Editing a two-helix minibinder against an FMN-binding split barrel protein

A tryptophan lies in the target site, with a proline and a leucine as nonpolar company and charged and polar side chains around them. The target is a general stress protein FMN-binding split barrel domain-containing protein from Eubacteriales, possibly just one domain of it, and the binder has 72 residues.

Target sequence: MLKPEEIIAARILMNTNEVFLSSVGAGGGPRSSIITKLRSEGHNVIYFGAPINSQKVQNIRQNQNASICYYSGSDSITLLGRVEFVTDNTLRKQLWHEWCKKTNAIALNEYDFCPMKFTTTEATFWIRNKLSTFTYE

Starting binder: SEERRREALRRLEIADEFEESRQQALREWQERRRRGEIGDGDEAAQEELRRIDQSLRNIARFRREALETLRQ

Predicted structure:
Amino acid sequence: MLKPEEIIAARILMNTNEVFLSSVGAGGGPRSSIITKLRSEGHNVIYFGAPINSQKVQNIRQNQNASICYYSGSDSITLLGRVEFVTDNTLRKQLWHEWCKKTNAIALNEYDFCPMKFTTTEATFWIRNKLSTFTYE
Amino acid sequence: SEERRREALRRLEIADEFEESRQQALREWQERRRRGEIGDGDEAAQEELRRIDQSLRNIARFRREALETLRQ
């Protein structure tokens, strides 16, 4: 059963087109960037993509740990988790289709696109002026 | 309006990211050629180069469209 804060966090994400991703760079320092959300399952799983040779993709190859942050008004959500590359061909095509729709990127080629899956392991919420933290298996 | 401007700026950012990715792929292709790892009859390598060139042209067009939106 989801707690009220988790339901709110999932609804905010559903209505959010862009989120902030932080990945771990080669020197151990964070790199933060805006990414386009393609698909989400509650606040537990977020699909996104980037160029195949981008710095965020290179960072993820070396260290799967990442965080995602998003907000709505005064409510904010910080997710800690891990990123995996999407390998299922059917899902890759669906995510490419969603990328093209969201970015109007009809001039870009599918083979330049690297779809990824973020899975949340810990969430910190500042929702309705209350701080809470949830850990997932 | 302001929403169109935000969207156009986001498209420029996307174009920059994809162009950097494709320029890196081009540099790597050229280095392999220089090292002798790509022969004249290597059809897979030539197709790879054609795809990189096509992507760069498409990205340039996409960028021009985004810039045109910002000029309004």

All structures and effects on binding described here are computed, not measured.

On the binder's first helix, I14 and F18 pack against that tryptophan, the target's W99, while R10, E17 and R22 form salt bridges with the target's E18, K56 and D112, respectively. On the second helix, I59 rests on the target's L108, and S55 and N58 supply hydrogen bonds. Each round edits the running best, initially the starting binder, and is compared with it.

Round 1 tries R22K/F62L, and the predicted effect is strongly negative. The model cannot place the binder reliably, so no new contacts can be read. Lysine keeps the charge that R22 offers the target's D112, but has less reach. On the second helix, leucine removes an aromatic ring that grazes the target's T103, N104 and A105. Either edit could be responsible.

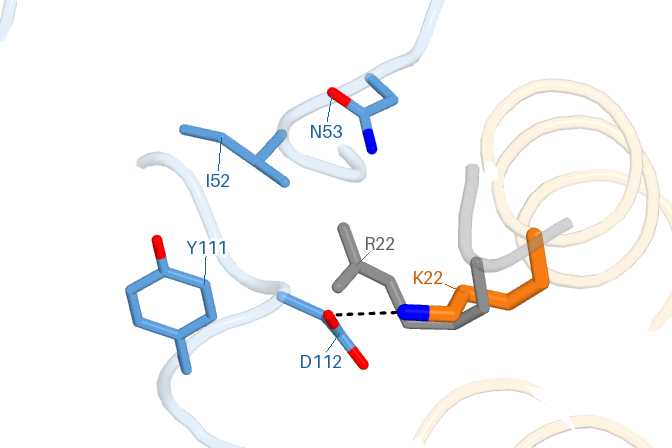
R22K near the target's N53, Y111 and D112, with the old side chain gray, the new one orange and target residues blue. The close-ups each come from a single predicted structure, whose polar contacts are dashed; the discussion ignores those that don't recur across predictions.

Round 2, A25N/T69A, also has a large negative predicted effect and leaves the binding mode uncertain. A25, on the first helix, only brushes the target's N53, and T69, on the second, has no lasting contact. These contacts explain little, although asparagine generally suits helices less well than alanine.

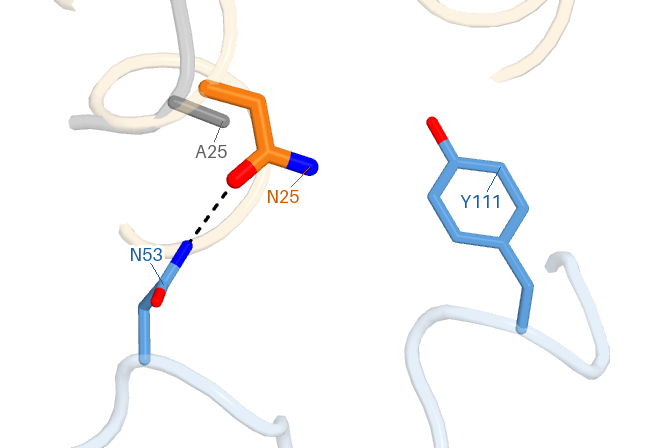
A25N with the target's N53 and Y111.

With S21Q/F62W in round 3, the predicted effect is sharply negative. Both edits enlarge side chains that lightly touch the target, S21 on the first helix beside the target's P51, I52 and N53. Crowding is possible, but there is no dependable pose to check.

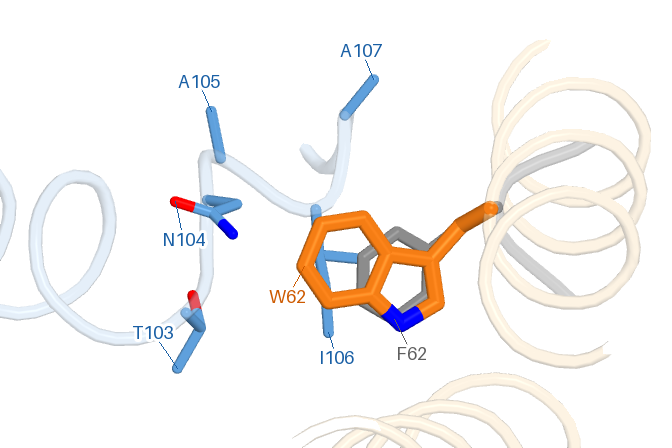
F62W beside the target's T103 to A107.

Round 4 introduces F18H/R51E, with a strongly negative predicted effect and no settled placement. The binder's F18 packs among the target's P51, W99, L108 and D112, a largely nonpolar setting that probably suits histidine less. R51E also reverses a charge on the second helix, near the target's N109 and Y111.

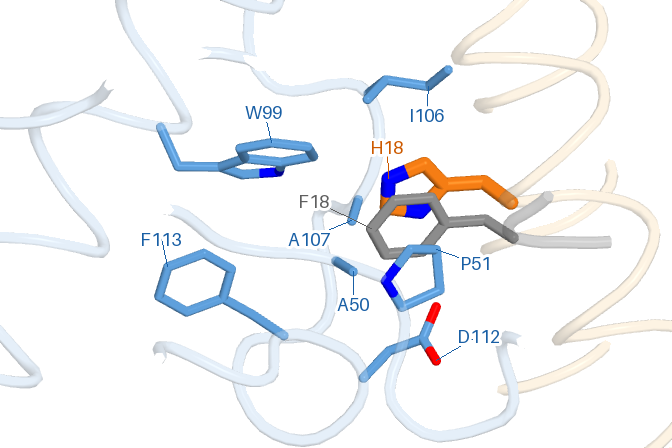
F18H among the target's P51, W99, D112 and F113.

For S21E/R22N in round 5, the predicted effect is again very negative, and the complex is uncertain. The pair adds an acid and removes a base, which may be unwelcome near the target's acidic D112.

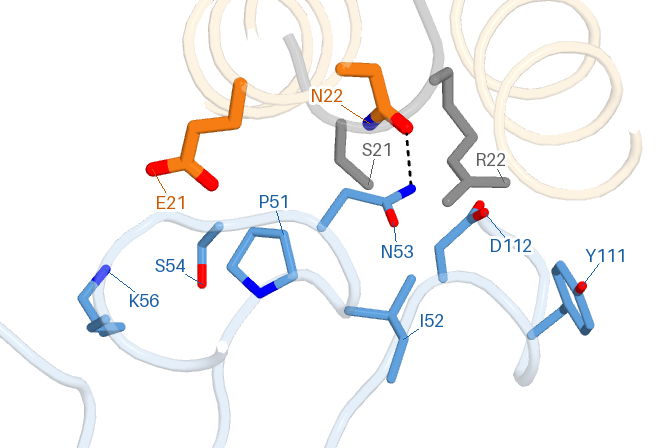
S21E/R22N with the target's P51 to S54, K56 and D112.

Round 6 makes R11Q/Q24A on the first helix, and the predicted effect is positive. R11 packed on the target's N104, whereas Q11 hydrogen-bonds to the backbone of the target's T103. The binder's F18 also gains packing on the target's F113. Position 24 has no persistent contact before or after, so the shorter, neutral amide is the likelier cause, though alanine may steady the helix. Both edits enter the running best.

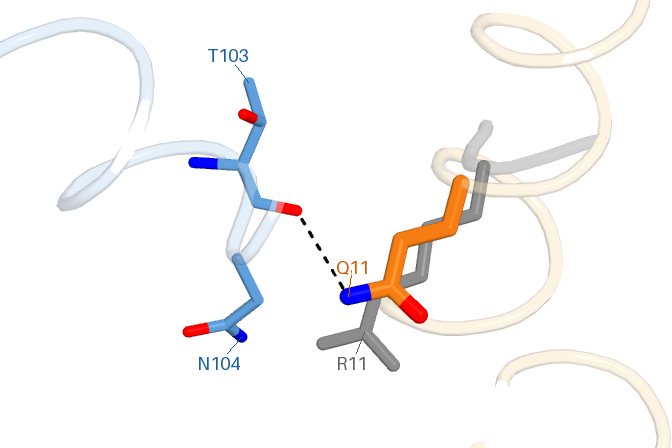
R11Q with the target's T103 and N104.

In round 7, R61Y/F62W on the second helix has a negative predicted effect. F62 by now packs on the target's A105 and L108. Tryptophan extends this to the target's T103 and N104, hydrogen-bonding to the latter's backbone, and the binder's R51 gains packing on the target's Y111. However, Q11 loses its hydrogen bond, and Y61 gives up the light touch of R61 on the target's A107. Added contacts can come at the expense of existing ones, and the pair is dropped.

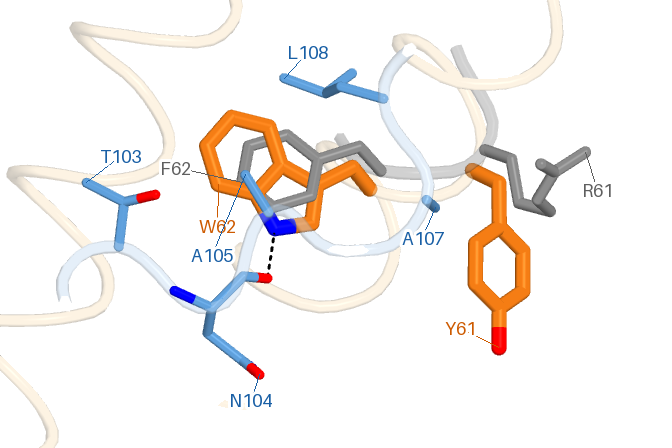
R61Y/F62W with the target's T103, N104, A105, A107 and L108.

The predicted effect of E7A/R51M in round 8 is positive. R51 only skimmed the target's Y111, but M51 packs against it, as a flexible nonpolar side chain readily can against an aromatic ring. Position 7, on the first helix, stays clear of the target, though its contribution cannot be separated. The running best takes both edits.

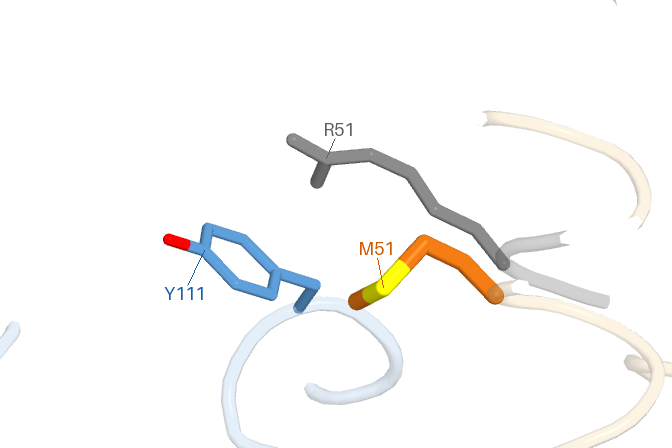
R51M beside the target's Y111.

Round 9 tests S55L/F62M, and the predicted effect is heavily negative, with no trustworthy pose. Leucine cannot replace the hydrogen bonds from the S55 hydroxyl to the target's N109 and D112, and methionine removes the ring lying on the target's A105 and L108. Either loss could matter.

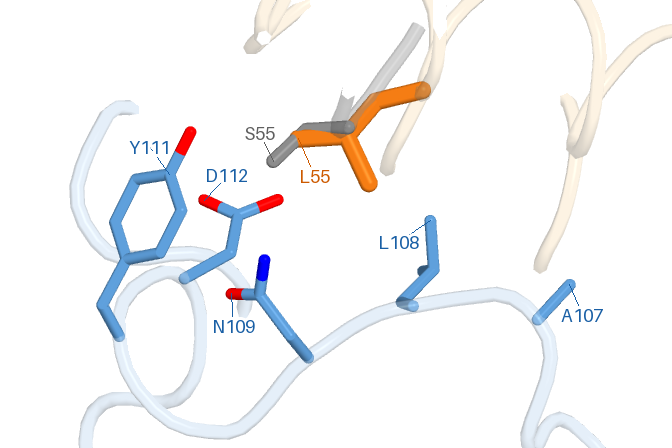
S55L with the target's A107, L108, N109, Y111 and D112.

S21Y/R22L follows in round 10, with a large negative predicted effect and an unresolved binding mode. In the running best, S21 packs on the target's P51 and N53 and hydrogen-bonds to the N53 backbone, where tyrosine may be too bulky. Leucine, meanwhile, cannot make the polar links of R22 to the target's N53 and D112.

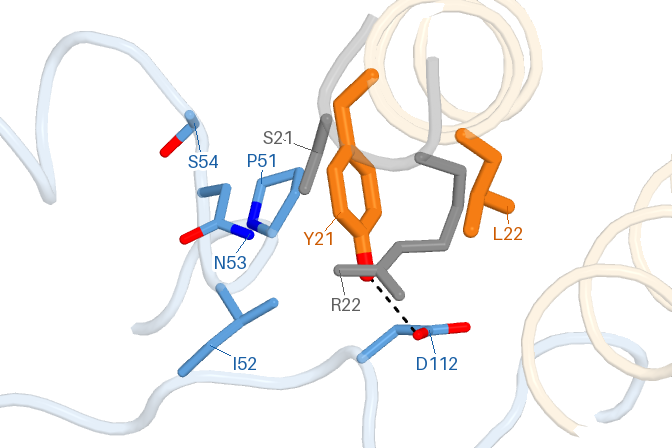
S21Y/R22L with the target's P51 to S54 and D112.

Round 11 brings F18I/Q54N, whose predicted effect is strongly negative. No reliable complex emerges. Q54, on the second helix, has no regular target contact, so suspicion falls on F18I. Isoleucine is nonpolar, but probably too short to span the target's P51, W99, L108 and F113.

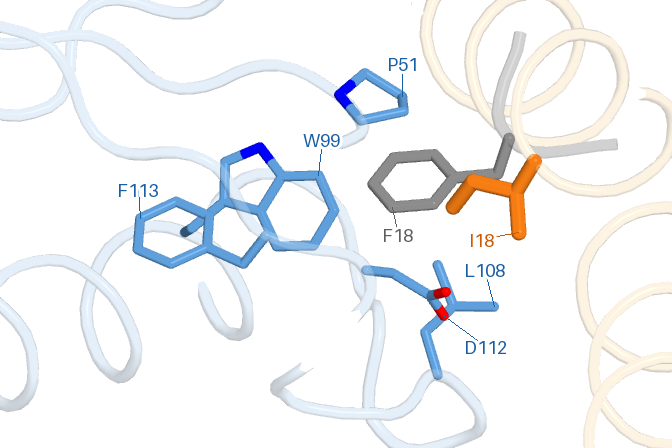
F18I among the target's P51, W99, L108, D112 and F113.

For Q11K/I14Y in round 12, the predicted effect is steeply negative, again without a secure placement. Lysine replaces the amide bonded to the target's T103 backbone, and tyrosine may overfill the space I14 occupies against the target's W99 and T103.

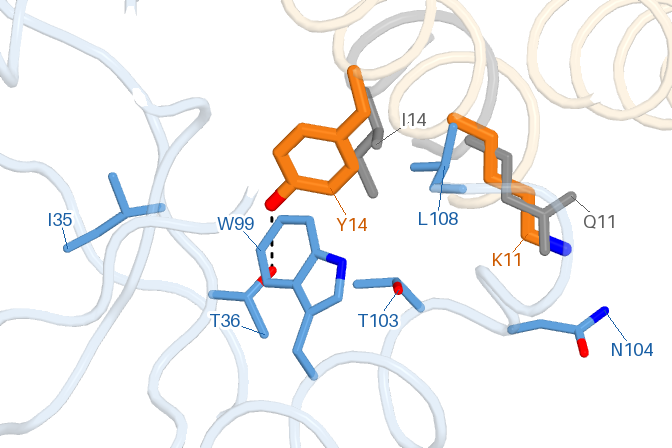
Q11K/I14Y with the target's I35, T36, W99, T103, N104 and L108.

Round 13 combines A25N/M51R, and the predicted effect is strongly negative. Local contacts hardly change: N25 still brushes the target's N53, and R51 packs on the target's Y111. Elsewhere, the binder's R10 gains a salt bridge to the target's E18, but F18 loses the target's F113 and R22 loses its hydrogen bond to the target's N53. The binder may have shifted slightly, though the contacts do not explain so large a drop.

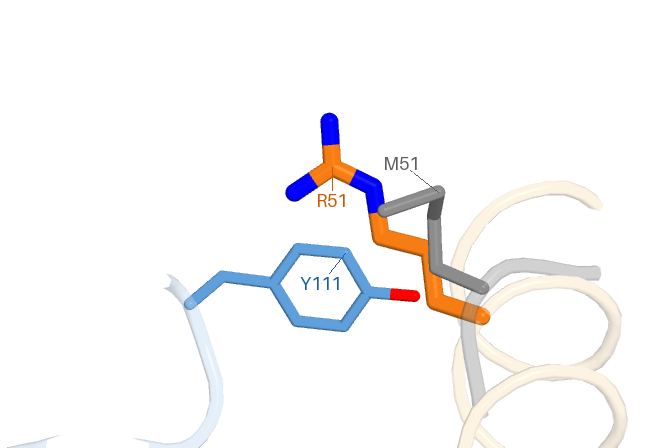
M51R beside the target's Y111.

In round 14, R22S/A25G gives a positive predicted effect. Serine gives up arginine's hydrogen bond to the target's N53 and salt bridge to the target's D112, which it now only grazes. G25, like alanine, just touches the target's N53. In exchange, the S21 backbone gains a hydrogen bond to that asparagine, and R10 bridges to the target's E18. Smaller residues may let the helix settle against this loop. Both edits are kept, and they show that the R22 salt bridge is dispensable here, despite the earlier results at this position.

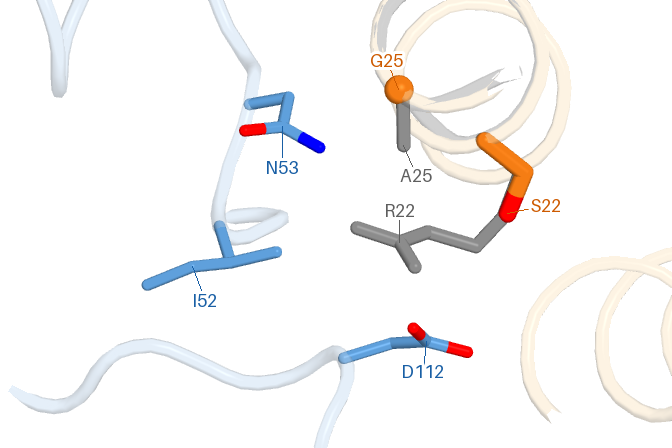
R22S/A25G with the target's I52, N53 and D112.

Round 15 tries E17N/I59E, for a large negative predicted effect. N17 loses the salt bridge to the target's K56 and most of the packing on the target's P51. E59 still lies on the target's L108, but brings a negative charge close to the target's D112, where repulsion is likely. F62 gains packing on the target's N104, while Q11 loses its hydrogen bond.

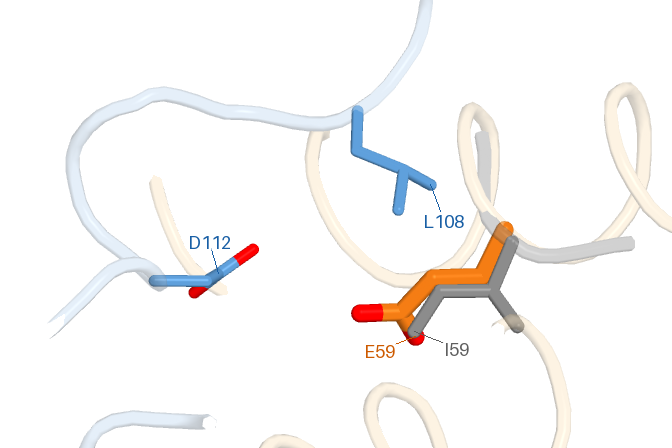
I59E with the target's L108 and D112.

With F18I/Q54I in round 16, the predicted effect is strongly negative. I18 keeps only the target's P51 of the residues that phenylalanine packed on, and I54 merely brushes the target's N109, much as Q54 did. The binder's I14 also loses the target's W99, and Q11 its hydrogen bond. New packing by the binder's I52 and N58, on the target's Y111 and A107 respectively, does not compensate. This supports the inference that the ring at position 18 organizes the interface.

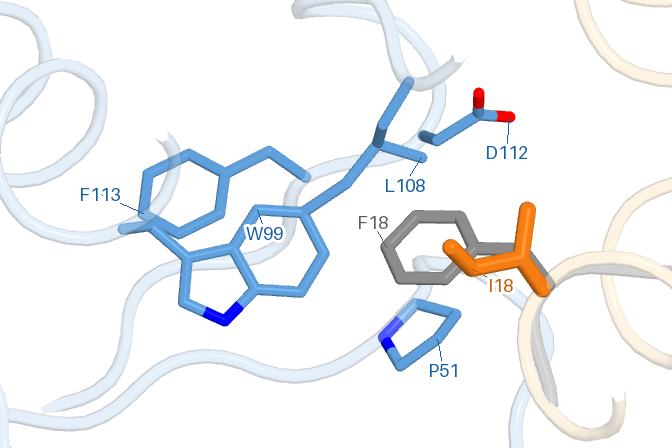
F18I with the target's P51, W99, L108, D112 and F113.

The overall best is the round 14 design, carrying E7A/R11Q/R22S/Q24A/A25G/R51M. Its interface is modelled with confidence, and the predicted effect relative to the start is strongly positive.

Final binder: SEERRRAALRQLEIADEFEESSQAGLREWQERRRRGEIGDGDEAAQEELRMIDQSLRNIARFRREALETLRQ

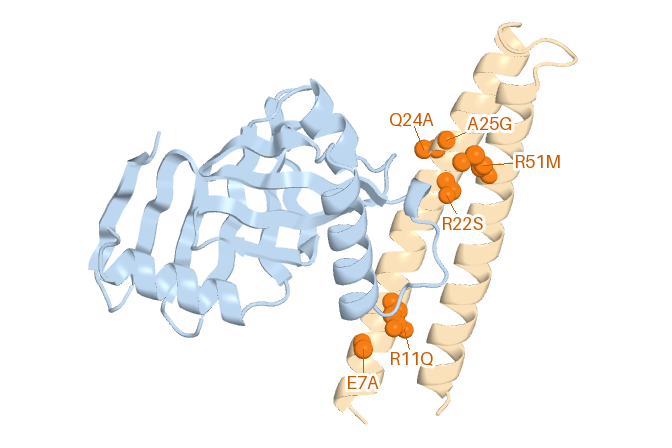
The final complex, with the target pale blue, the binder pale orange and side chains that differ from the start as orange spheres.

The predictions favor a nonpolar center: phenylalanine at binder position 18 against the target's P51, W99, L108 and F113, supported by I14, I59 and F62, with M51 on the target's Y111. Around it they favor well-matched polar partners, namely R10 for the target's E18, E17 for its K56, Q11 for its T103 backbone, and S55 and N58 near its N109. Positions 21, 22 and 25 do best with small residues beside the target's N53 loop. Because edits came in pairs, individual preferences remain inferences, but the predictions argue against replacing F18 or F62, adding bulk at 14, 21, 25 or 55, and placing an acid near the target's D112.